# Nanobody variants against nicotinamide-nucleotide adenylyltransferase

The target is nicotinamide-nucleotide adenylyltransferase from *Methanococcus maripaludis*.

Target sequence: MRAFLIGRWQPFHKGHLEIIKKISKEVDEIIIGIGSCQKSHTLTDPFTAGERMMMITKTLENYDINYYAIPINDIDYNAVWVSCVESLTPPFTTIYTGNSLVRELFSEKNYNVKKPELYNRTDYSGTKIRKKMLDGSNWEHLVPEEVVKVIEEIDGINRIRRLSEKDYDEE

Starting nanobody, numbered sequentially rather than by an antibody scheme: QLQLVESGGGLVQAGGSMRLSCAASRNIGNDLVGWHRQAPGKQRELVAKILLTRTGYADSVKGRFTISRDNTKNTVYLQMNSLKVEDTAVYYCAAQLHPSESWYWGQGTQVTVSS

Co-folded model of the target and the binder:
Amino acid sequence: MRAFLIGRWQPFHKGHLEIIKKISKEVDEIIIGIGSCQKSHTLTDPFTAGERMMMITKTLENYDINYYAIPINDIDYNAVWVSCVESLTPPFTTIYTGNSLVRELFSEKNYNVKKPELYNRTDYSGTKIRKKMLDGSNWEHLVPEEVVKVIEEIDGINRIRRLSEKDYDEE
Amino acid sequence: QLQLVESGGGLVQAGGSMRLSCAASRNIGNDLVGWHRQAPGKQRELVAKILLTRTGYADSVKGRFTISRDNTKNTVYLQMNSLKVEDTAVYYCAAQLHPSESWYWGQGTQVTVSS
């Protein structure tokens, strides 16, 4: 049995890893969709799809989990988004999501839609982690060690800080 | 960028009716649009949603509230009937445009139901 899971992974964090580990006990393979794959270099989406893929793949090397990591674009036509996902992915019948729109779109196509158990933990939040990266608070304990190494490699903290700078040099 | 502006809130007696409006700055006919509410000291909760022609409601409002959409006016409505004091809250219009995005939120409109 194969399951689909989609997120932005901005960044991939320990809450995401816990969800994936739990799902791997229920299914044979996991399709990890990297959503909004076209977005990067903004405060809400600082990392590229390739960088997010690297965070996921480096972390999952430490586990015996069978998975595919697949970039998924946004499109401005939600009625056909599931078909676009299907064209990019191996077959699946089950999806895990806490996202309301994703749930609605897959449910109308008769997929088995489940909610992941650990997604509601408040300290594991992409928004909170990105805020800590920006303001200099300690964030590293919230992500896998491999994600810290990826962010160091790409100079990700300085990227975020530069993106937050006001355009005071603009005339 | 999407802007959402709620209107129609105010004071109403228990048992009464009220209609909220959510005007969007652009076409939202393909988007998931919802009404959420937040009572003092409570977490924000989804009370009604619409995607294309399909609607959904929280159990606490089912049968009393109706969500509808007028795509020619880029407006979503929440008709609230048989109002209870427990319905007192700030009501927010929200939309999800893409599956990987968070909700876009309006500023909210206060609904106060007096006994």

All structures and outcomes here are computed: a prediction of the interface decides each comparison, and nothing is measured.

## Trial 1: S100L

Binder S100, in CDR3, rests against target R8 and G35 and makes a backbone hydrogen bond to R8. With leucine there, predicted affinity is essentially unchanged, and the starting design remains the baseline.

Leucine reaches further, to target I6, G7, N99 and V102. However, the hydrogen bond to R8 disappears and neighbouring binder residues H98 and P99 lose contacts, so gains and losses may cancel.

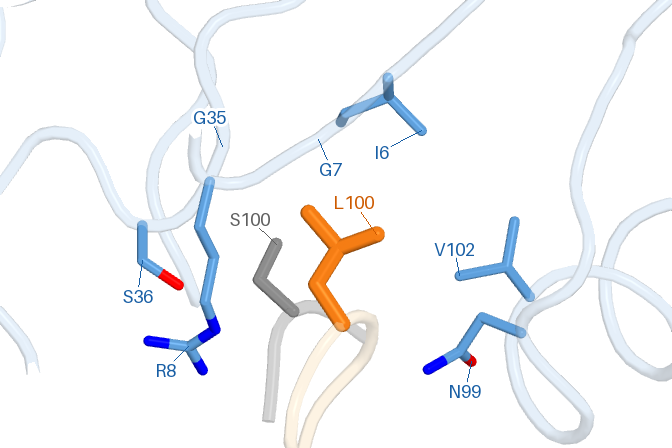
S100L, with the old side chain gray, the new one orange, and target residues including I6, R8, G35 and V102 blue. These views use one predicted model apiece and draw its polar contacts as dashes; only those that persist from model to model count as bonds in the text.

## Trial 2: N30S/H98G

In CDR1, the backbone of N30 hydrogen-bonds to target N78. In CDR3, H98 lies against target D74 and D76 and hydrogen-bonds to D76 and the I75 backbone. The double replacement scores below the baseline and is dropped.

The variant cannot be placed reliably on the target. Glycine removes the histidine side chain and may loosen the loop, but its effect cannot be separated from that of N30S.

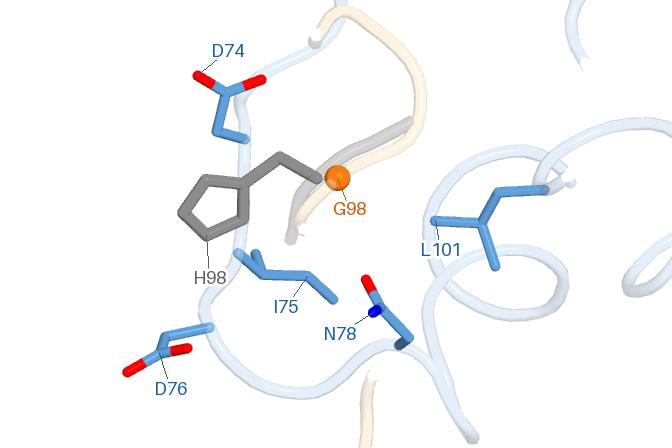
H98G beside target D74, I75, D76 and N78.

## Trial 3: L51I/Q96S

L51 in CDR2 contacts target L101 and E104, while Q96 in CDR3 touches the same L101 and hydrogen-bonds to its backbone. The modelled interface deteriorates sharply, and neither replacement is kept.

No dependable binding geometry emerges. Serine may be too short for glutamine's hydrogen bond, and isoleucine's branching may fit the target helix poorly; either or both could be responsible.

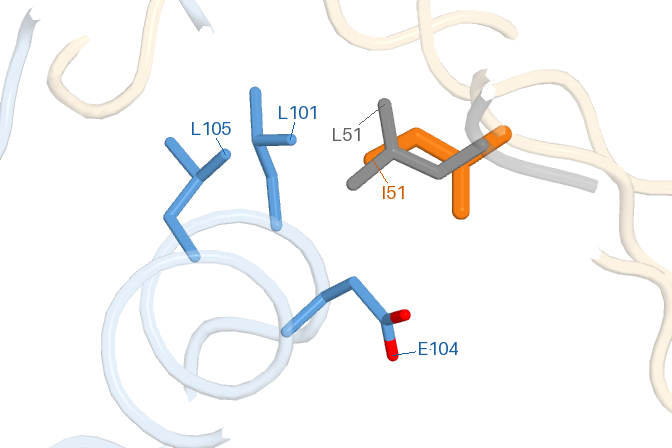
L51I beside target L101, E104 and L105.

## Trial 4: L52F

L52, in CDR2, has no consistent contact with the target. Predicted affinity increases with phenylalanine, and L52F enters the baseline.

The ring settles against target loop residues N78 and A79. Its larger, flatter surface probably covers a patch that leucine cannot hold steadily.

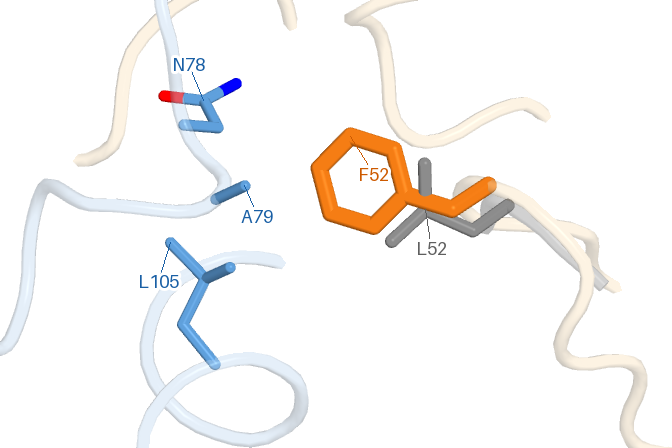
L52F with target N78, A79 and L105.

## Trial 5: D31A/H98K

D31 in CDR1 has no stable partner on the target, and H98 in CDR3 sits against target D74 and D76. The pair comes out ahead in the prediction, and both replacements are carried forward.

Binder K98 keeps the contact with D74 and forms a salt bridge with D76, while binder A31 remains unengaged. A positive charge plausibly suits this acidic loop, but removing the negative D31 could also help, so neither replacement can take the credit alone.

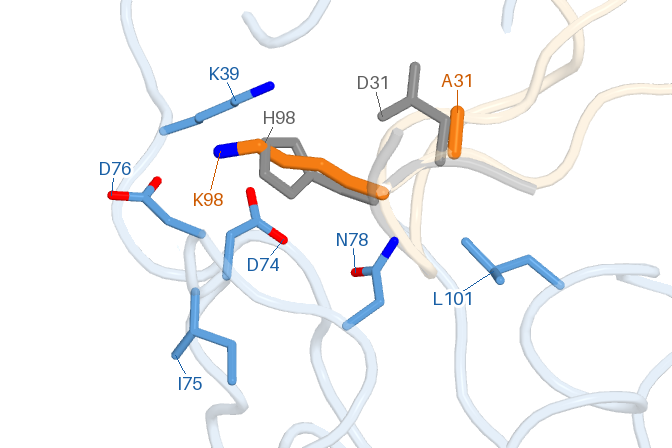
D31A/H98K with target residues including D74, I75, D76 and N78.

## Trial 6: F52K

Binder F52 covers target N78 and A79. Replacing it with lysine is predicted to be harmful, so phenylalanine stays.

Lysine finds no lasting contact, and binder N30 loses its packing against target N78 and its hydrogen bonds to the D76 and N78 backbones. The ring may therefore also help seat CDR1 on this loop.

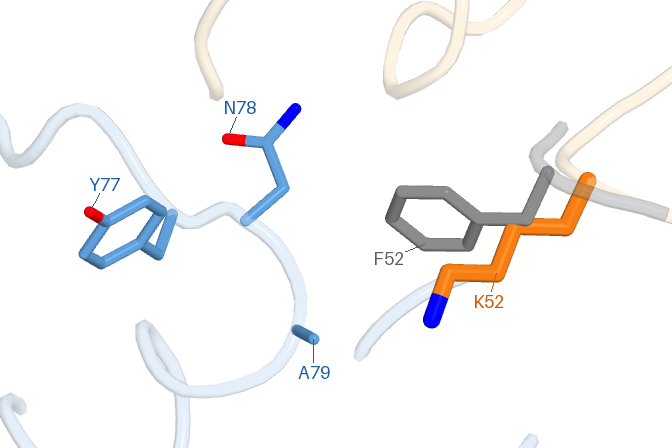
F52K near target Y77, N78 and A79.

## Trial 7: S100L

In a baseline now carrying D31A/L52F/H98K, binder S100 still touches target R8 and G35, with a backbone hydrogen bond to R8. The modelled interface improves with leucine, and S100L is adopted.

Leucine contacts target I6, R8, G35 and V102. Burying it against the nonpolar I6 and V102 apparently outweighs losing the R8 hydrogen bond and the links from binder K98, P99 and E101 to target D74, N99 and K39, respectively. The same replacement is neutral in trial 1, so its value seems to depend on the rest of the binder, though the contacts do not show how.

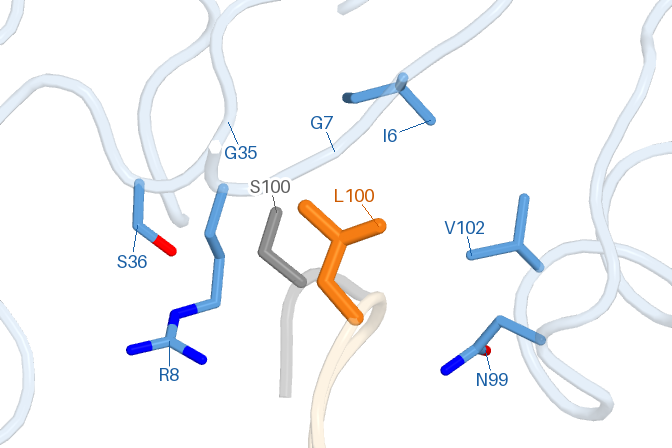
S100L among target residues including I6, R8, G35 and V102.

## Trial 8: E101D

Binder E101, in CDR3, hydrogen-bonds through its backbone to target N99. Aspartate scores level with the baseline, which keeps glutamate.

The hydrogen bond persists. A shorter side chain of the same charge presumably matters little when the main chain makes the contact.

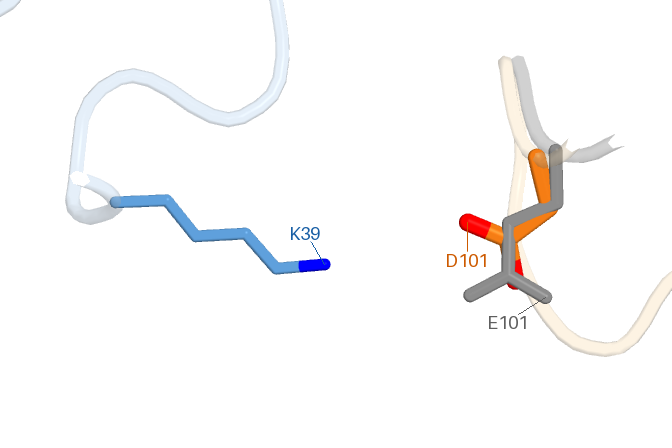
E101D near target K39.

## Trial 9: K49L

K49, in CDR2, lies against target E104 and forms a salt bridge with it. Leucine is predicted to be harmless but brings no gain, and it is not adopted.

It only grazes target R103 and E104. The salt bridge thus appears dispensable, perhaps because pairing the charges barely repays the cost of taking them out of water.

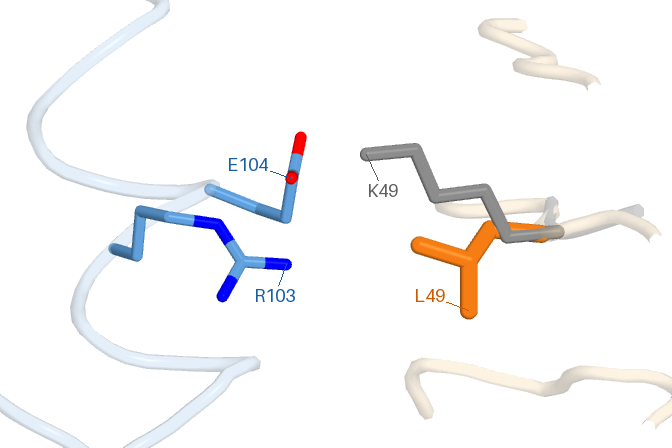
K49L beside target R103 and E104.

## Trial 10: G56S

G56, in CDR2, makes no sustained contact with the target. Predicted affinity stays about the same with serine, and the baseline stands.

Serine does not engage the target either, which probably explains why the added side chain is tolerated.

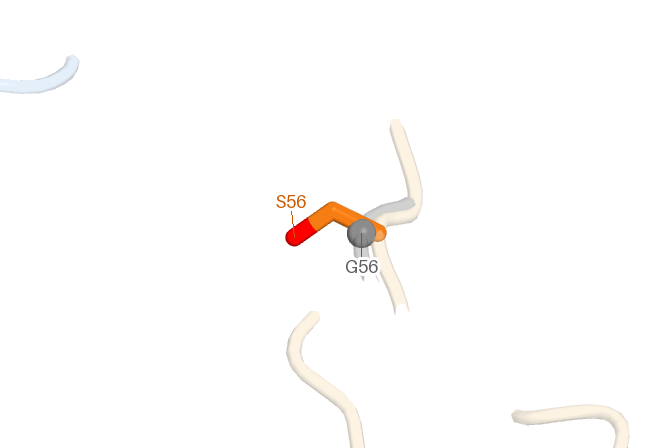
G56S, with no target residue close enough to draw.

## Trial 11: K98R

Since the adoption of S100L, binder K98 only brushes target I75, D76, N78 and L101. Arginine comes out about even in the prediction, so lysine is retained.

Arginine forms a salt bridge with target D76 but also approaches the positive target K39. Attraction and repulsion may offset each other.

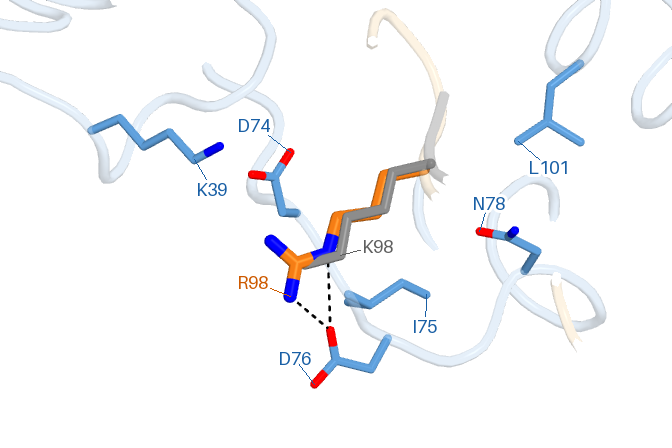
K98R with target residues including K39, D74 and D76.

## Trial 12: N30Q

Binder N30 nestles against target Y77 and N78, hydrogen-bonds to the D76 and N78 backbones, and bonds to N78 through its own backbone. Glutamine leaves the modelled interface about as good as before and is not carried forward.

The longer amide keeps the packing and the bonds to N78, while exchanging the backbone of target D76 for that of A79. Either amide seems able to pair with this loop.

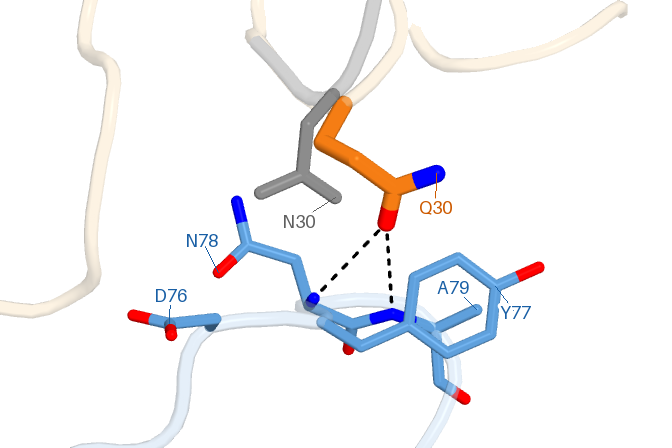
N30Q along target D76, Y77, N78 and A79.

## Trial 13: L51Y

Binder L51 sits on the target helix, against L101, E104 and L105. Predicted affinity decreases with tyrosine, and leucine stays.

Tyrosine touches the same residues, but binder N30 loses its packing on target N78 and its bonds to the D76 and N78 backbones. The bulkier ring may shift the nanobody enough to weaken CDR1's hold on the loop.

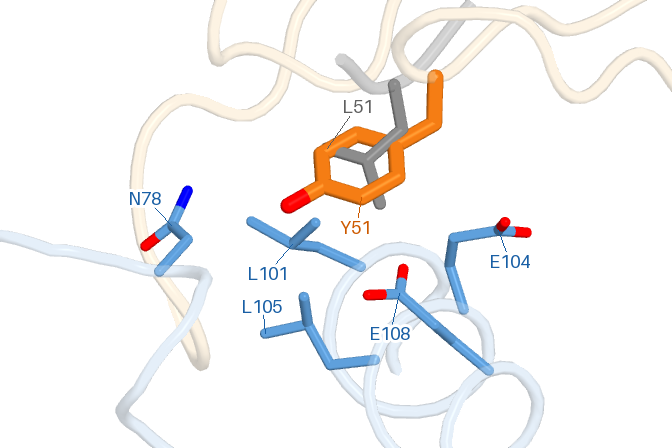
L51Y with target N78, L101, E104, L105 and E108.

## Trial 14: L97V

L97, in CDR3, hydrogen-bonds through its backbone to target N78. Valine scores on a par with the baseline and is not kept.

It makes the same bond, which suggests that main-chain placement matters more here than the exact shape of the aliphatic side chain.

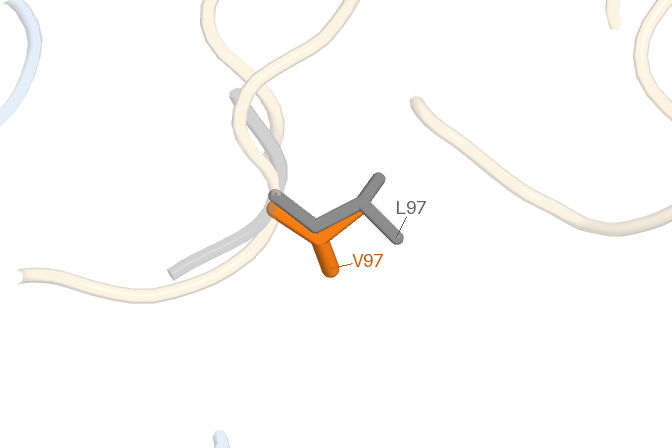
L97V, with no target residue near enough to be shown.

## Trial 15: L100W

Binder L100 fits against target I6, R8, G35 and V102. Tryptophan comes out behind in the prediction, so the baseline keeps leucine.

The indole retains those contacts and adds target G7 and N99, while binder P99 gains target V102. The contacts alone do not explain the decline; the large, rigid ring may fit the site less comfortably.

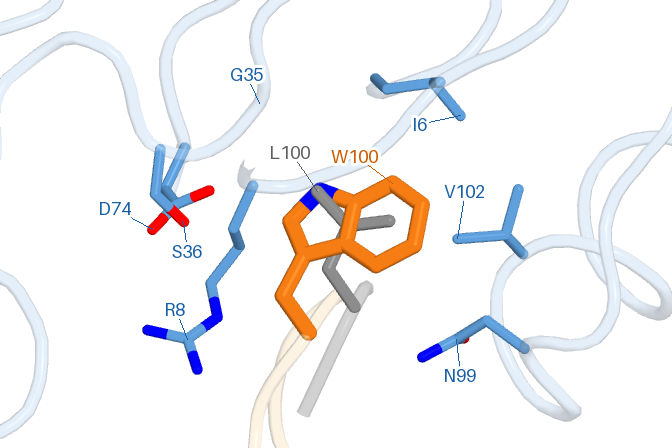
L100W among target residues including I6, R8, G35, N99 and V102.

## Trial 16: N30P

Binder N30 holds the target loop through packing on Y77 and N78 and hydrogen bonds to D76 and N78. With proline the modelled interface deteriorates, and the replacement is discarded.

Only the bond from the binder's backbone to N78 survives. Proline has no side-chain amide and also restricts the backbone, and either could account for the loss.

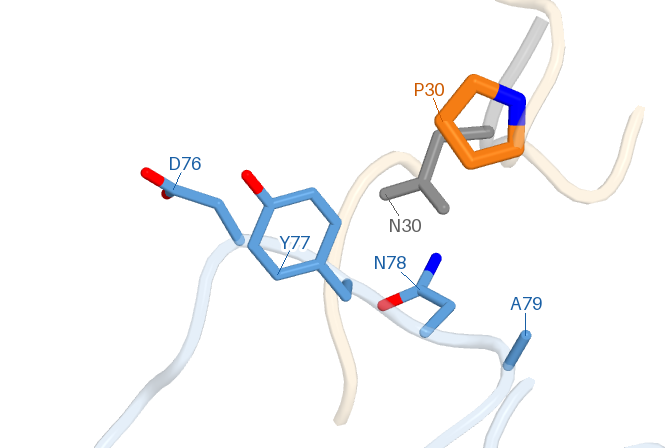
N30P beside target D76, Y77, N78 and A79.

## The design with D31A/L52F/H98K/S100L

The best design is the baseline set in trial 7. It scores far above the starting nanobody, and its interface is predicted with moderate confidence.

Final sequence: QLQLVESGGGLVQAGGSMRLSCAASRNIGNALVGWHRQAPGKQRELVAKILFTRTGYADSVKGRFTISRDNTKNTVYLQMNSLKVEDTAVYYCAAQLKPLESWYWGQGTQVTVSS

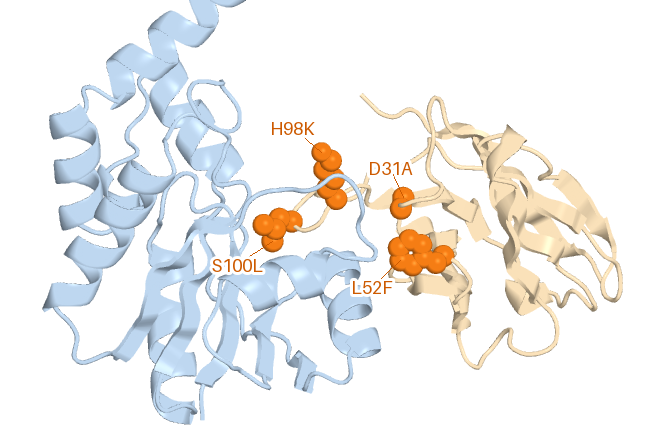
The final complex, with the target pale blue, the binder pale orange, and the side chains of D31A/L52F/H98K/S100L as orange spheres.

## What the predictions favor

At the target loop from D76 to A79, the predictions favor phenylalanine at binder position 52 and an amide, asparagine or glutamine, at position 30. F52K, L51Y and N30P all lower predicted affinity and all strip contacts from position 30, so that site deserves checking even after a replacement elsewhere.

At the patch formed by target I6, R8, G35 and V102, a medium-sized hydrophobic residue at binder position 100 does best. Leucine outranks serine and tryptophan once D31A/L52F/H98K is present. Near the acidic target D74 and D76, lysine at binder position 98 is favored jointly with alanine at 31, and arginine serves about as well as lysine.

The target helix from S100 to E108 is covered by binder L32, K49, L51, R54, Q96, P99 and W103, with P99 also touching target W81. Of these, L32, R54, P99 and W103 are never varied, so their needs are untested. Leucine at 51 and glutamine at 96 are best retained, although Q96 is only tested in a pair. K49L, G56S, L97V and E101D are each tolerated without gain.

The predictions argue against bulky rings like tyrosine at binder position 51 or tryptophan at 100, lysine at 52, proline at 30, and the pairs N30S/H98G and especially L51I/Q96S.